# Substitutions in a minibinder against phytoplasmal effector causing phyllody 1

The target is phytoplasmal effector causing phyllody 1, from Candidatus Phytoplasma aurantifolia.

Target sequence: MTPYQSQLIFLLLKITALKPPKSLLDKDKETKDQEINNLKQVDKRDNKDKIKQLQDELEEIVEQISDINSQICKLEAYQKYYQEILNDSENYKSILEERCEKDKKEYQNSILSELNSLYEIASAEG

Starting binder sequence: SSEFKKKALKLLDKHADDLSEDELEFKRKLIEALVAFADGEYKEALKLLKEALEMEVDADEDSKEKIAEIVELLEEIIKNQ

The two are predicted to dock like this:
């Protein structure tokens, strides 16, 4: 078990768990938009203060949605990066197994050097 | 974070009357699975995610696909503990 597997699970789960609050905020935004429009159609002058209040609340909802979208974008970038590291590690292992029968000593030294490089990068990122 | 959990659950409670019981529980299980995982409670997170997969919730095929992927990865981590 590598720390990259645990981090990938966290990223996938966080992205997925952000969808419920985002979907509910999307509903809140739609409801607020409709409420504002209804008040403007029925009695714009008498509802001026209420419309302003609802517009302020709408602005807060939009800001929260924007924040969640920004978090998802950042998390998806990290998820892609960790997925590529895990894929490269599996591909590198497969290549090593395929080559072992040809020139074990020279092949192993070359591959071990590359592997150490990858582990140093992963440790610095982790 | 605890702030994410607090805000997400408060928002879910606000919408409790607008959602079916199954939709409400599905969303709650996802939020609680993340918290359980972050706390190192991997078996609890796995249980919650498996329960979410078994629910008849209509709207989110992409979420169920990702949950199934997470379940496979989480089972591997638990097996290797």
């Amino acid at each position: 078990m590598t720390p990259y597997q645990s981090q990938l699970i966290f990223l996938l789960l966080k992205i997925t768990a952000l969808k419920p609050p985002k979907s509910l905020l999307d509903k809140d935004k739609e409801t607020k938009d409709q409420e504002i429009n209804n008040l403007k159609q029925v009695d714009k002058r008498d509802n001026k203060d209420k419309i302003k209040q609802l517009q302020d609340e709408l602005e807060e909802i939009v800001e929260q949605i924007s924040d969640i979208n920004s978090q998802i974008c950042k998390l998806e970038a990290y998820q892609k990066y960790y997925q590529e590291i895990l894929n490269d590690s599996e591909n590198y292992k497969s290549i090593l197994e395929e080559r072992c029968e040809k020139d074990k000593k020279e092949y192993q030294n070359s591959i071990l050097s590359e592997l150490n490089s990858l582990y140093e990068i992963a440790s610095a990122e982790g | 974070s605890s702030e994410f959990k607090k805000k997400a659950l408060k928002l879910l409670d606000k919408h409790a009357d607008d959602l079916s019981e199954d939709e409400l529980e599905f969303k709650r299980k996802l939020i609680e699975a993340l918290v359980a995982f972050a706390d190192g409670e991997y078996k609890e997170a796995l249980k919650l995610l498996k329960e979410a997969l078994e629910m008849e919730v209509d709207a989110d095929e992409d979420s169920k696909e990702k949950i199934a992927e997470i379940v496979e990865l989480l089972e591997e981590i638990i097996k290797n503990q």

All structures and effects on binding described here are computed predictions, not laboratory measurements.

## L49M, I67A and L74I

Binder L49, in helix 3, rests against target L13, while I67 and L74 in helix 4 graze target T16 and I9, respectively. The variant is predicted to bind far worse than the starting design, which remains the current lead.

M49 still meets target L13, I74 sits against target I9, and A67 makes no stable contact. These small differences do not explain so large a loss.

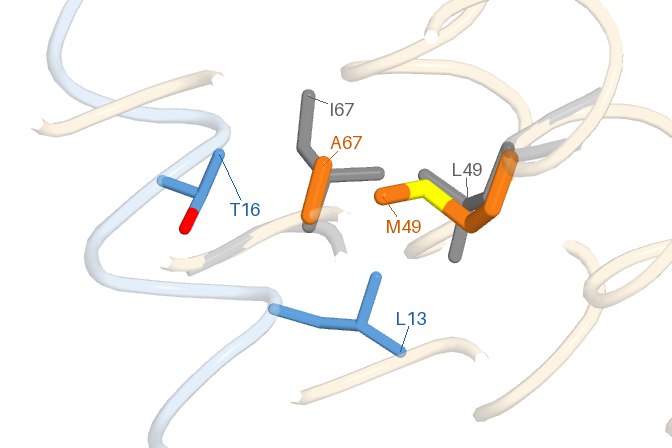
L49M and I67A are shown with target L13 and T16, with old side chains in gray, new ones in orange and target residues in blue. The close-ups each come from a single predicted structure, whose polar contacts are dashed; only those that persist from model to model count as bonds in the text.

## L34Y

In binder helix 2, L34 lies against target F10, L13, K14 and A17. Tyrosine here is superior by the score, and the variant becomes the current lead.

Y34 keeps these neighbors and adds a hydrogen bond to target K14, although binder K27 loses its bond to target S23. The larger ring probably covers this mostly nonpolar patch more fully, while its hydroxyl suits the lysine.

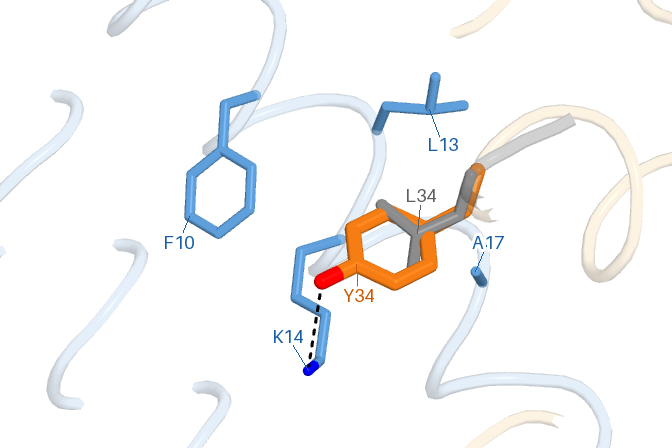
L34Y is shown with target F10, L13, K14 and A17.

## K14I, S63A and E69N

Binder K14, in helix 1, forms a salt bridge with target D28. In helix 4, S63 brushes target K19 and E69 leans on target L12. The variant is inferior by the score and is dropped.

I14 and A63 have no lasting target contacts, N69 only grazes target L12, and binder K66 comes near the like-charged target K19. The lost salt bridge, looser packing and new repulsion may all contribute.

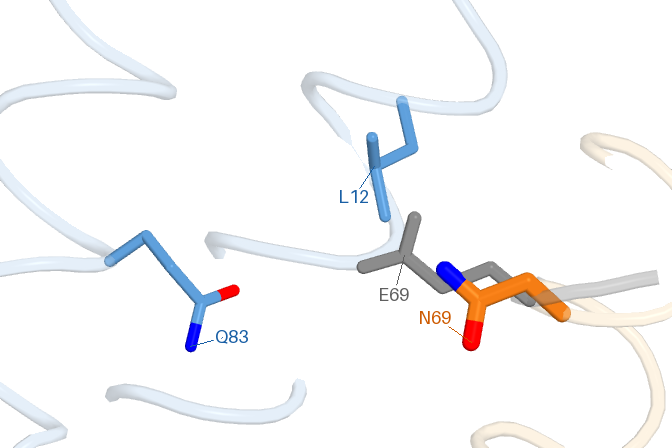
E69N is shown with target L12 and Q83.

## L12E, A33L and K66R

Binder L12, in helix 1, contacts target L24. A33 in helix 2 lightly touches target L13, as K66 in helix 4 does target L12 and T16. Predicted binding is far worse, so the current lead stands.

The variant cannot be placed reliably on the target, leaving its contacts unknown. A charge beside target L24 or crowding near target L13 could be responsible.

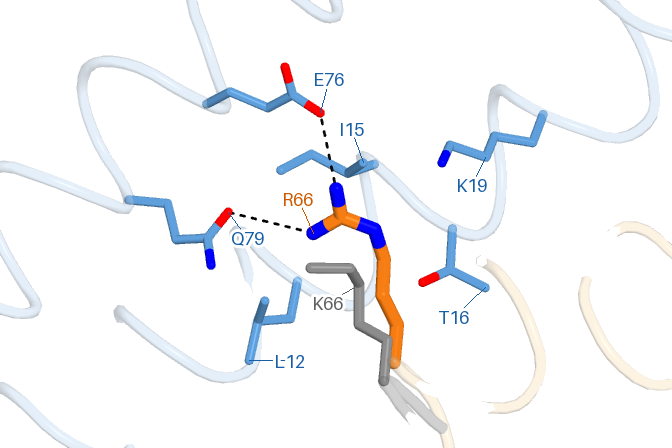
K66R is shown with target L12, I15, T16, K19, E76 and Q79.

## E69Q, I70A and I77V

Along binder helix 4, E69 contacts target L12, I70 meets target L12 and L13, and I77 lies against target Q5, S6 and I9. This variant is predicted to bind better, and all three substitutions join L34Y in the current lead.

Q69 adds a hydrogen bond to target Q83, A70 retains both leucine contacts, and V77 only skims target Q5 and I9. Binder D60 gains a salt bridge with target K19 and K66 reaches target I15, but D62 nears the like-charged target E76 and L30 leaves target T16. Smaller side chains may let the helix settle more favorably, though no single substitution can be credited.

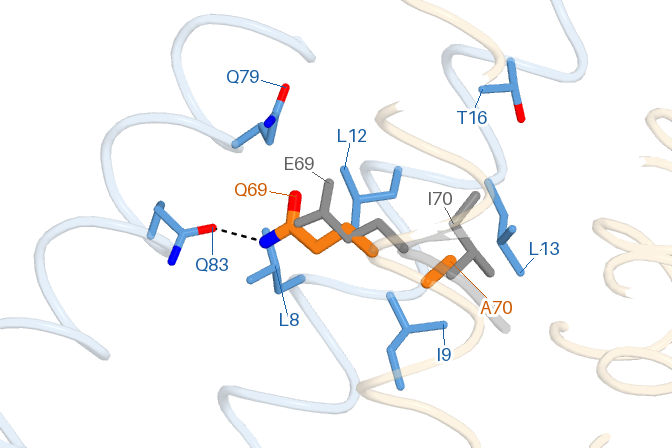
I70A and E69Q are shown with target residues including L12, L13 and Q83.

## L12A, K27E and A33K

Binder L12 contacts target L24, while in helix 2 K27 rests on target P20 and A33 grazes target L13. By the score, the variant is far inferior to the current lead and is discarded.

The binder shifts on the target. K33 lies against target L13 and hydrogen-bonds to its backbone and to target T16, while binder A70 loses contact with that leucine. A12 scarcely reaches target L24, and E27 stays on target P20. The new bonds apparently fail to offset the disrupted nonpolar packing.

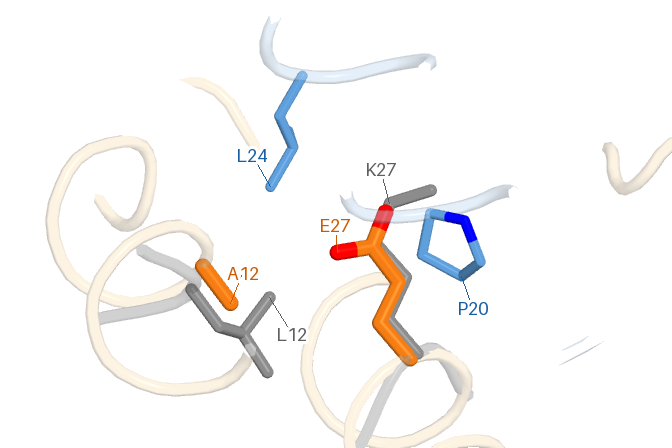
K27E and L12A are shown with target P20 and L24, with the old binder overlaid on the new pose.

## A38Q, E56D and I67T

Binder A38 in helix 2 and E56 in a loop make no consistent target contact, and I67 brushes target T16. Predicted binding is about the same, and the current lead is kept.

Q38 now reaches target F10, D56 remains uninvolved, and T67 keeps the light contact. These positions appear peripheral to the interface.

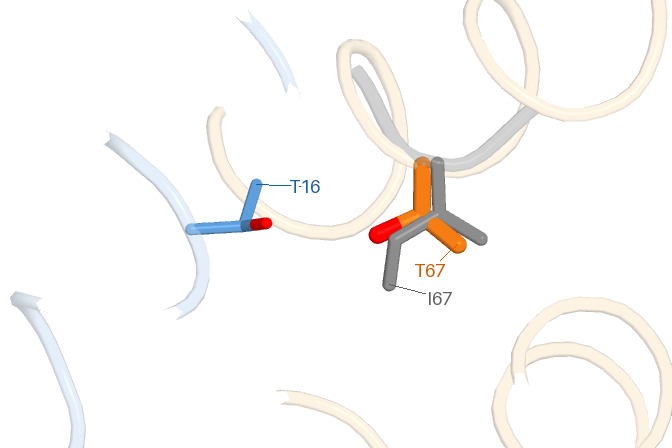
I67T is shown with target T16.

## E72K

Binder E72, in helix 4, has no regular partner on the target. Reversing its charge leaves the score essentially unchanged, and the substitution is not retained.

K72 also lacks a partner, which probably explains the tolerance. The bond from binder Y34 to target K14, absent in the current lead, reappears without evident benefit.

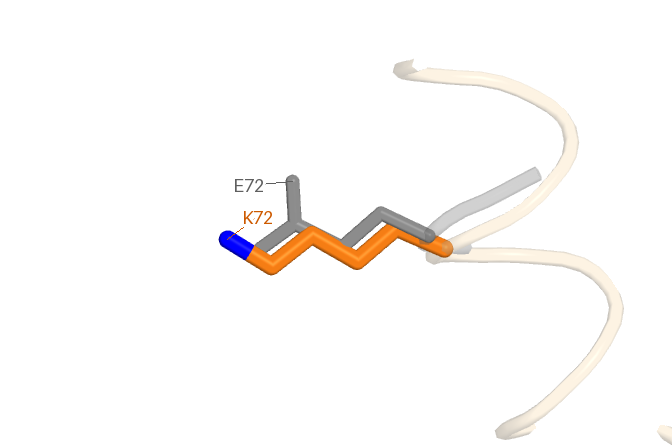
E72K is shown, with no target residue near enough to be drawn.

## L11F, L12F and L73F

In binder helix 1, L11 contacts target P21, L24 and L25, and L12 also meets target L24. L73 in helix 4 lies on target L8 and I9. With three phenylalanines, the variant is predicted to bind far worse and is set aside.

F11 trades target L25 for Y119 and A122, F12 adds target P20, and F73 adds target L12 and L86. Among other rearrangements, binder F4 leaves target A17, binder K14 loses its salt bridge with target D28, and H15 loses its hydrogen bond to the backbone of target L24. The bulky rings plausibly unseat helix 1 despite their added contacts.

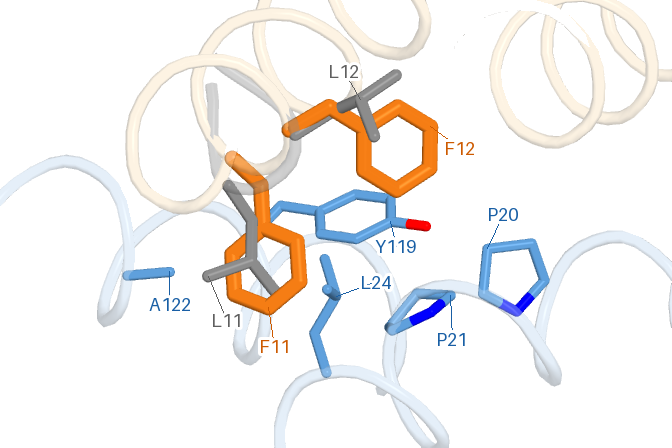
L11F and L12F are shown with target P20, P21, L24, Y119 and A122, with the old binder overlaid on the new pose.

## L11Q, I31K and D60G

Binder L11 sits against target P21, L24 and L25, I31 in helix 2 skims target A17 and P20, and loop residue D60 pairs with target K19. The combination is far inferior by the score and is not kept.

No dependable binding arrangement emerges. Polar groups facing nonpolar surfaces and removal of the salt-bridging carboxylate are both possible causes.

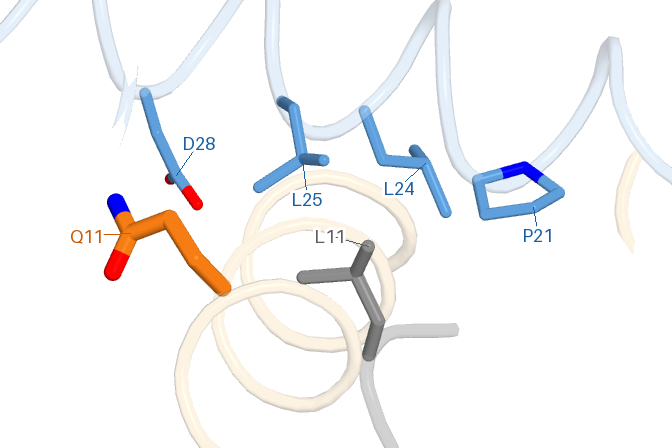
L11Q is shown with target P21, L24, L25 and D28, with the variant overlaid on the earlier design's pose.

## Q69Y

Binder Q69 contacts target L12 and hydrogen-bonds to target Q83. Tyrosine is comparable by the score, so the current lead keeps glutamine.

Y69 lies against target L8, L12 and Q83 without the hydrogen bond. Broader packing may compensate for the lost polar interaction.

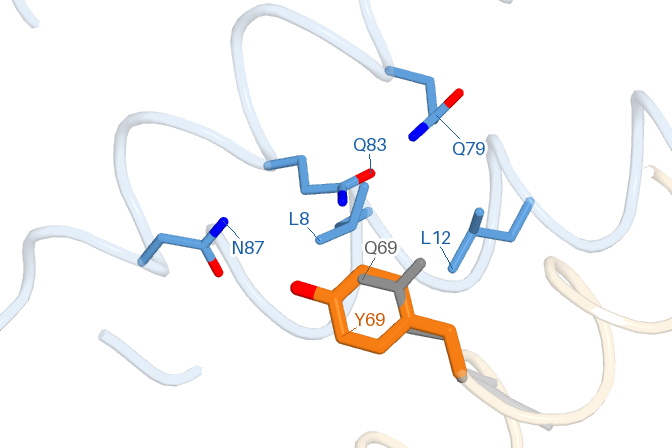
Q69Y is shown with target L8, L12, Q79, Q83 and N87.

## F4Y, L19R and K27I

Binder F4, in helix 1, rests on target A17 and L18. Loop residue L19 grazes target L24 and K27, and the binder's own K27 meets target P20. The variant is predicted to bind far worse than the current lead and is dropped.

Y4 adds a hydrogen bond to the backbone of target A17, R19 bonds to target S23 and contacts target L24, and I27 stays on target P20. These seemingly favorable contacts leave the loss unexplained.

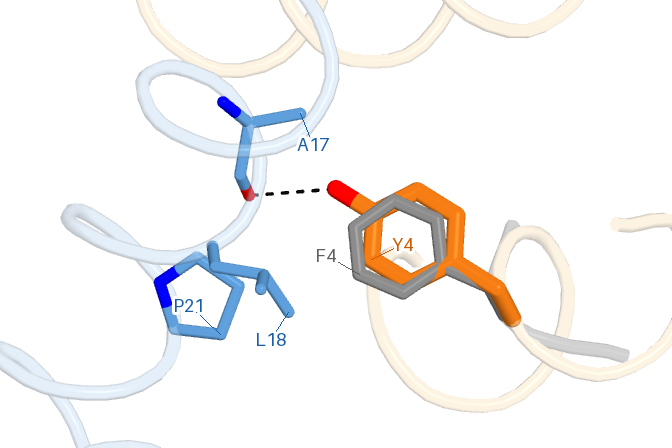
F4Y is shown with target A17, L18 and P21.

## D18I, F37Y and Q69M

Binder D18, in helix 1, has no stable target contact. F37 in helix 2 covers target S6, I9, F10 and L13, and Q69 engages target L12 and Q83. The variant is roughly level by the score, leaving the current lead in place.

Y37 keeps the nonpolar contacts and hydrogen-bonds to the side chain and backbone of target S6. M69 retains its neighbors but loses the hydrogen bond, and I18 brushes target K27. The substitutions may each be neutral, or their effects may cancel.

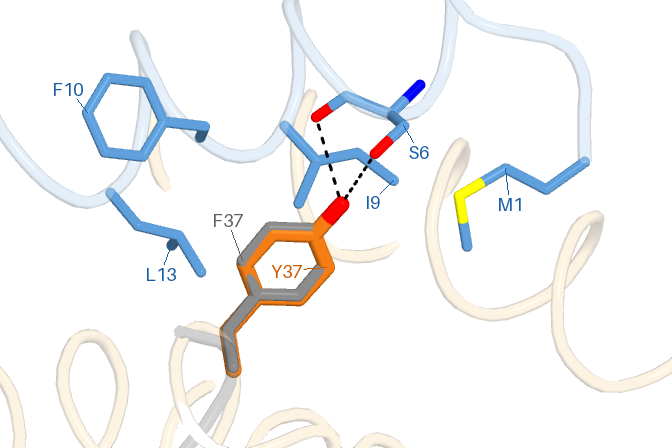
F37Y is shown with target M1, S6, I9, F10 and L13.

## A36S

Binder A36, in helix 2, does not consistently touch the target. Serine makes little difference to predicted binding and is not adopted.

S36 likewise stays out of the interface, which is probably why its hydroxyl is tolerated.

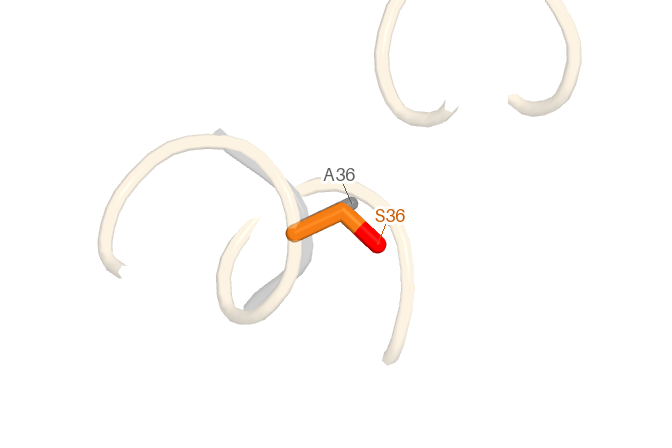
A36S is shown, with no target residue near enough to be drawn.

## L12I

Binder L12 lies against target L24. The isoleucine variant is predicted to bind about as well as the current lead, which is retained.

I12 preserves that contact. Binder K27 and I31 gain packing against target L24 and A17, respectively, while H15 loses its bond to the backbone of target L24. Similar size and hydrophobicity likely make the exchange acceptable.

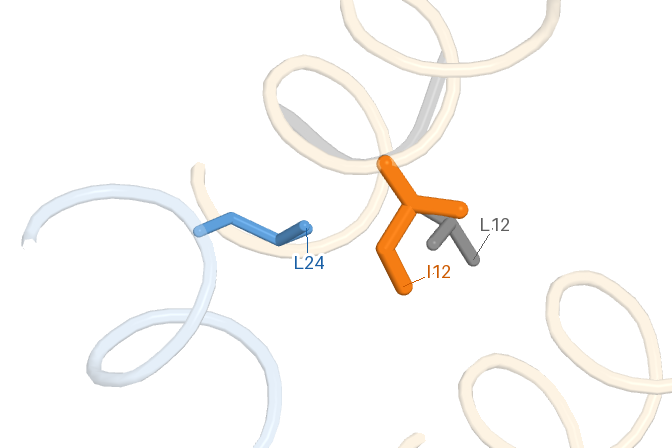
L12I is shown with target L24.

## A70K

Binder A70 sits against target L12 and L13. Lysine here is inferior by the score, and alanine stays.

K70 contacts target I9 and L12 and hydrogen-bonds to target T16, but no longer meets target L13. Binder D60 and D62 both lose their salt bridges with target K19, which binder E61 now lies against. The long, charged side chain probably fits this nonpolar site poorly and disturbs the nearby loop.

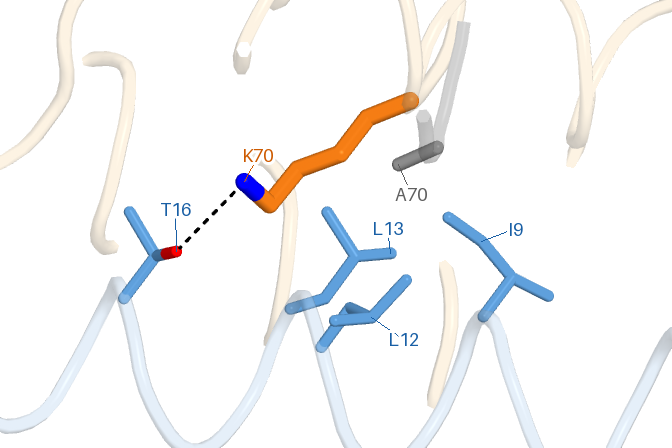
A70K is shown with target I9, L12, L13 and T16.

## Final design and target preferences

The best design carries L34Y, E69Q, I70A and I77V. It is far superior to the starting design by the score, and its interface is predicted with confidence.

Final binder sequence: SSEFKKKALKLLDKHADDLSEDELEFKRKLIEAYVAFADGEYKEALKLLKEALEMEVDADEDSKEKIAQAVELLEEVIKNQ

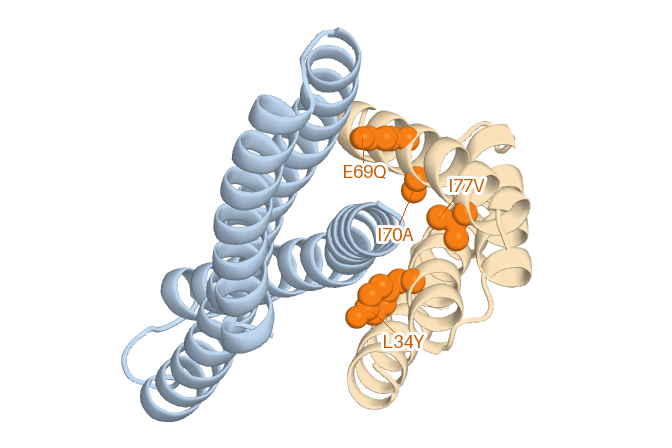
The final complex is shown with the target in pale blue, the binder in pale orange and side chains that differ from the start as orange spheres.

The predictions favor aromatic side chains at binder positions 34 and 37, over target I9, F10, L13 and A17. L34Y is the only improvement isolated by a single substitution, and because its hydrogen bond comes and goes, ring packing is the likelier reason. In helix 4, they favor small A70 against target L12 and L13, in combination with Q69 and V77. Position 69 also accepts tyrosine and, alongside other substitutions, methionine.

Around target P21, L24 and L25, the favored designs keep medium-sized aliphatic residues: leucine at binder position 11 and leucine or isoleucine at 12. Binder F4, L30, L49 and L73 supply further nonpolar packing. Polar contacts flank this surface, with binder K14 and H15 engaging target D28, and binder D60 and D62 pairing with target K19.

The predictions disfavor lysine at position 70. They also disfavor variants with polar, very small or aromatic residues at 11 or 12, larger residues at 33, replacement of binder K27, or removal of a salt bridge, although that evidence comes from combined substitutions. Overall, they reward preserving the nonpolar fit and its flanking charge pairs more than adding hydrogen bonds.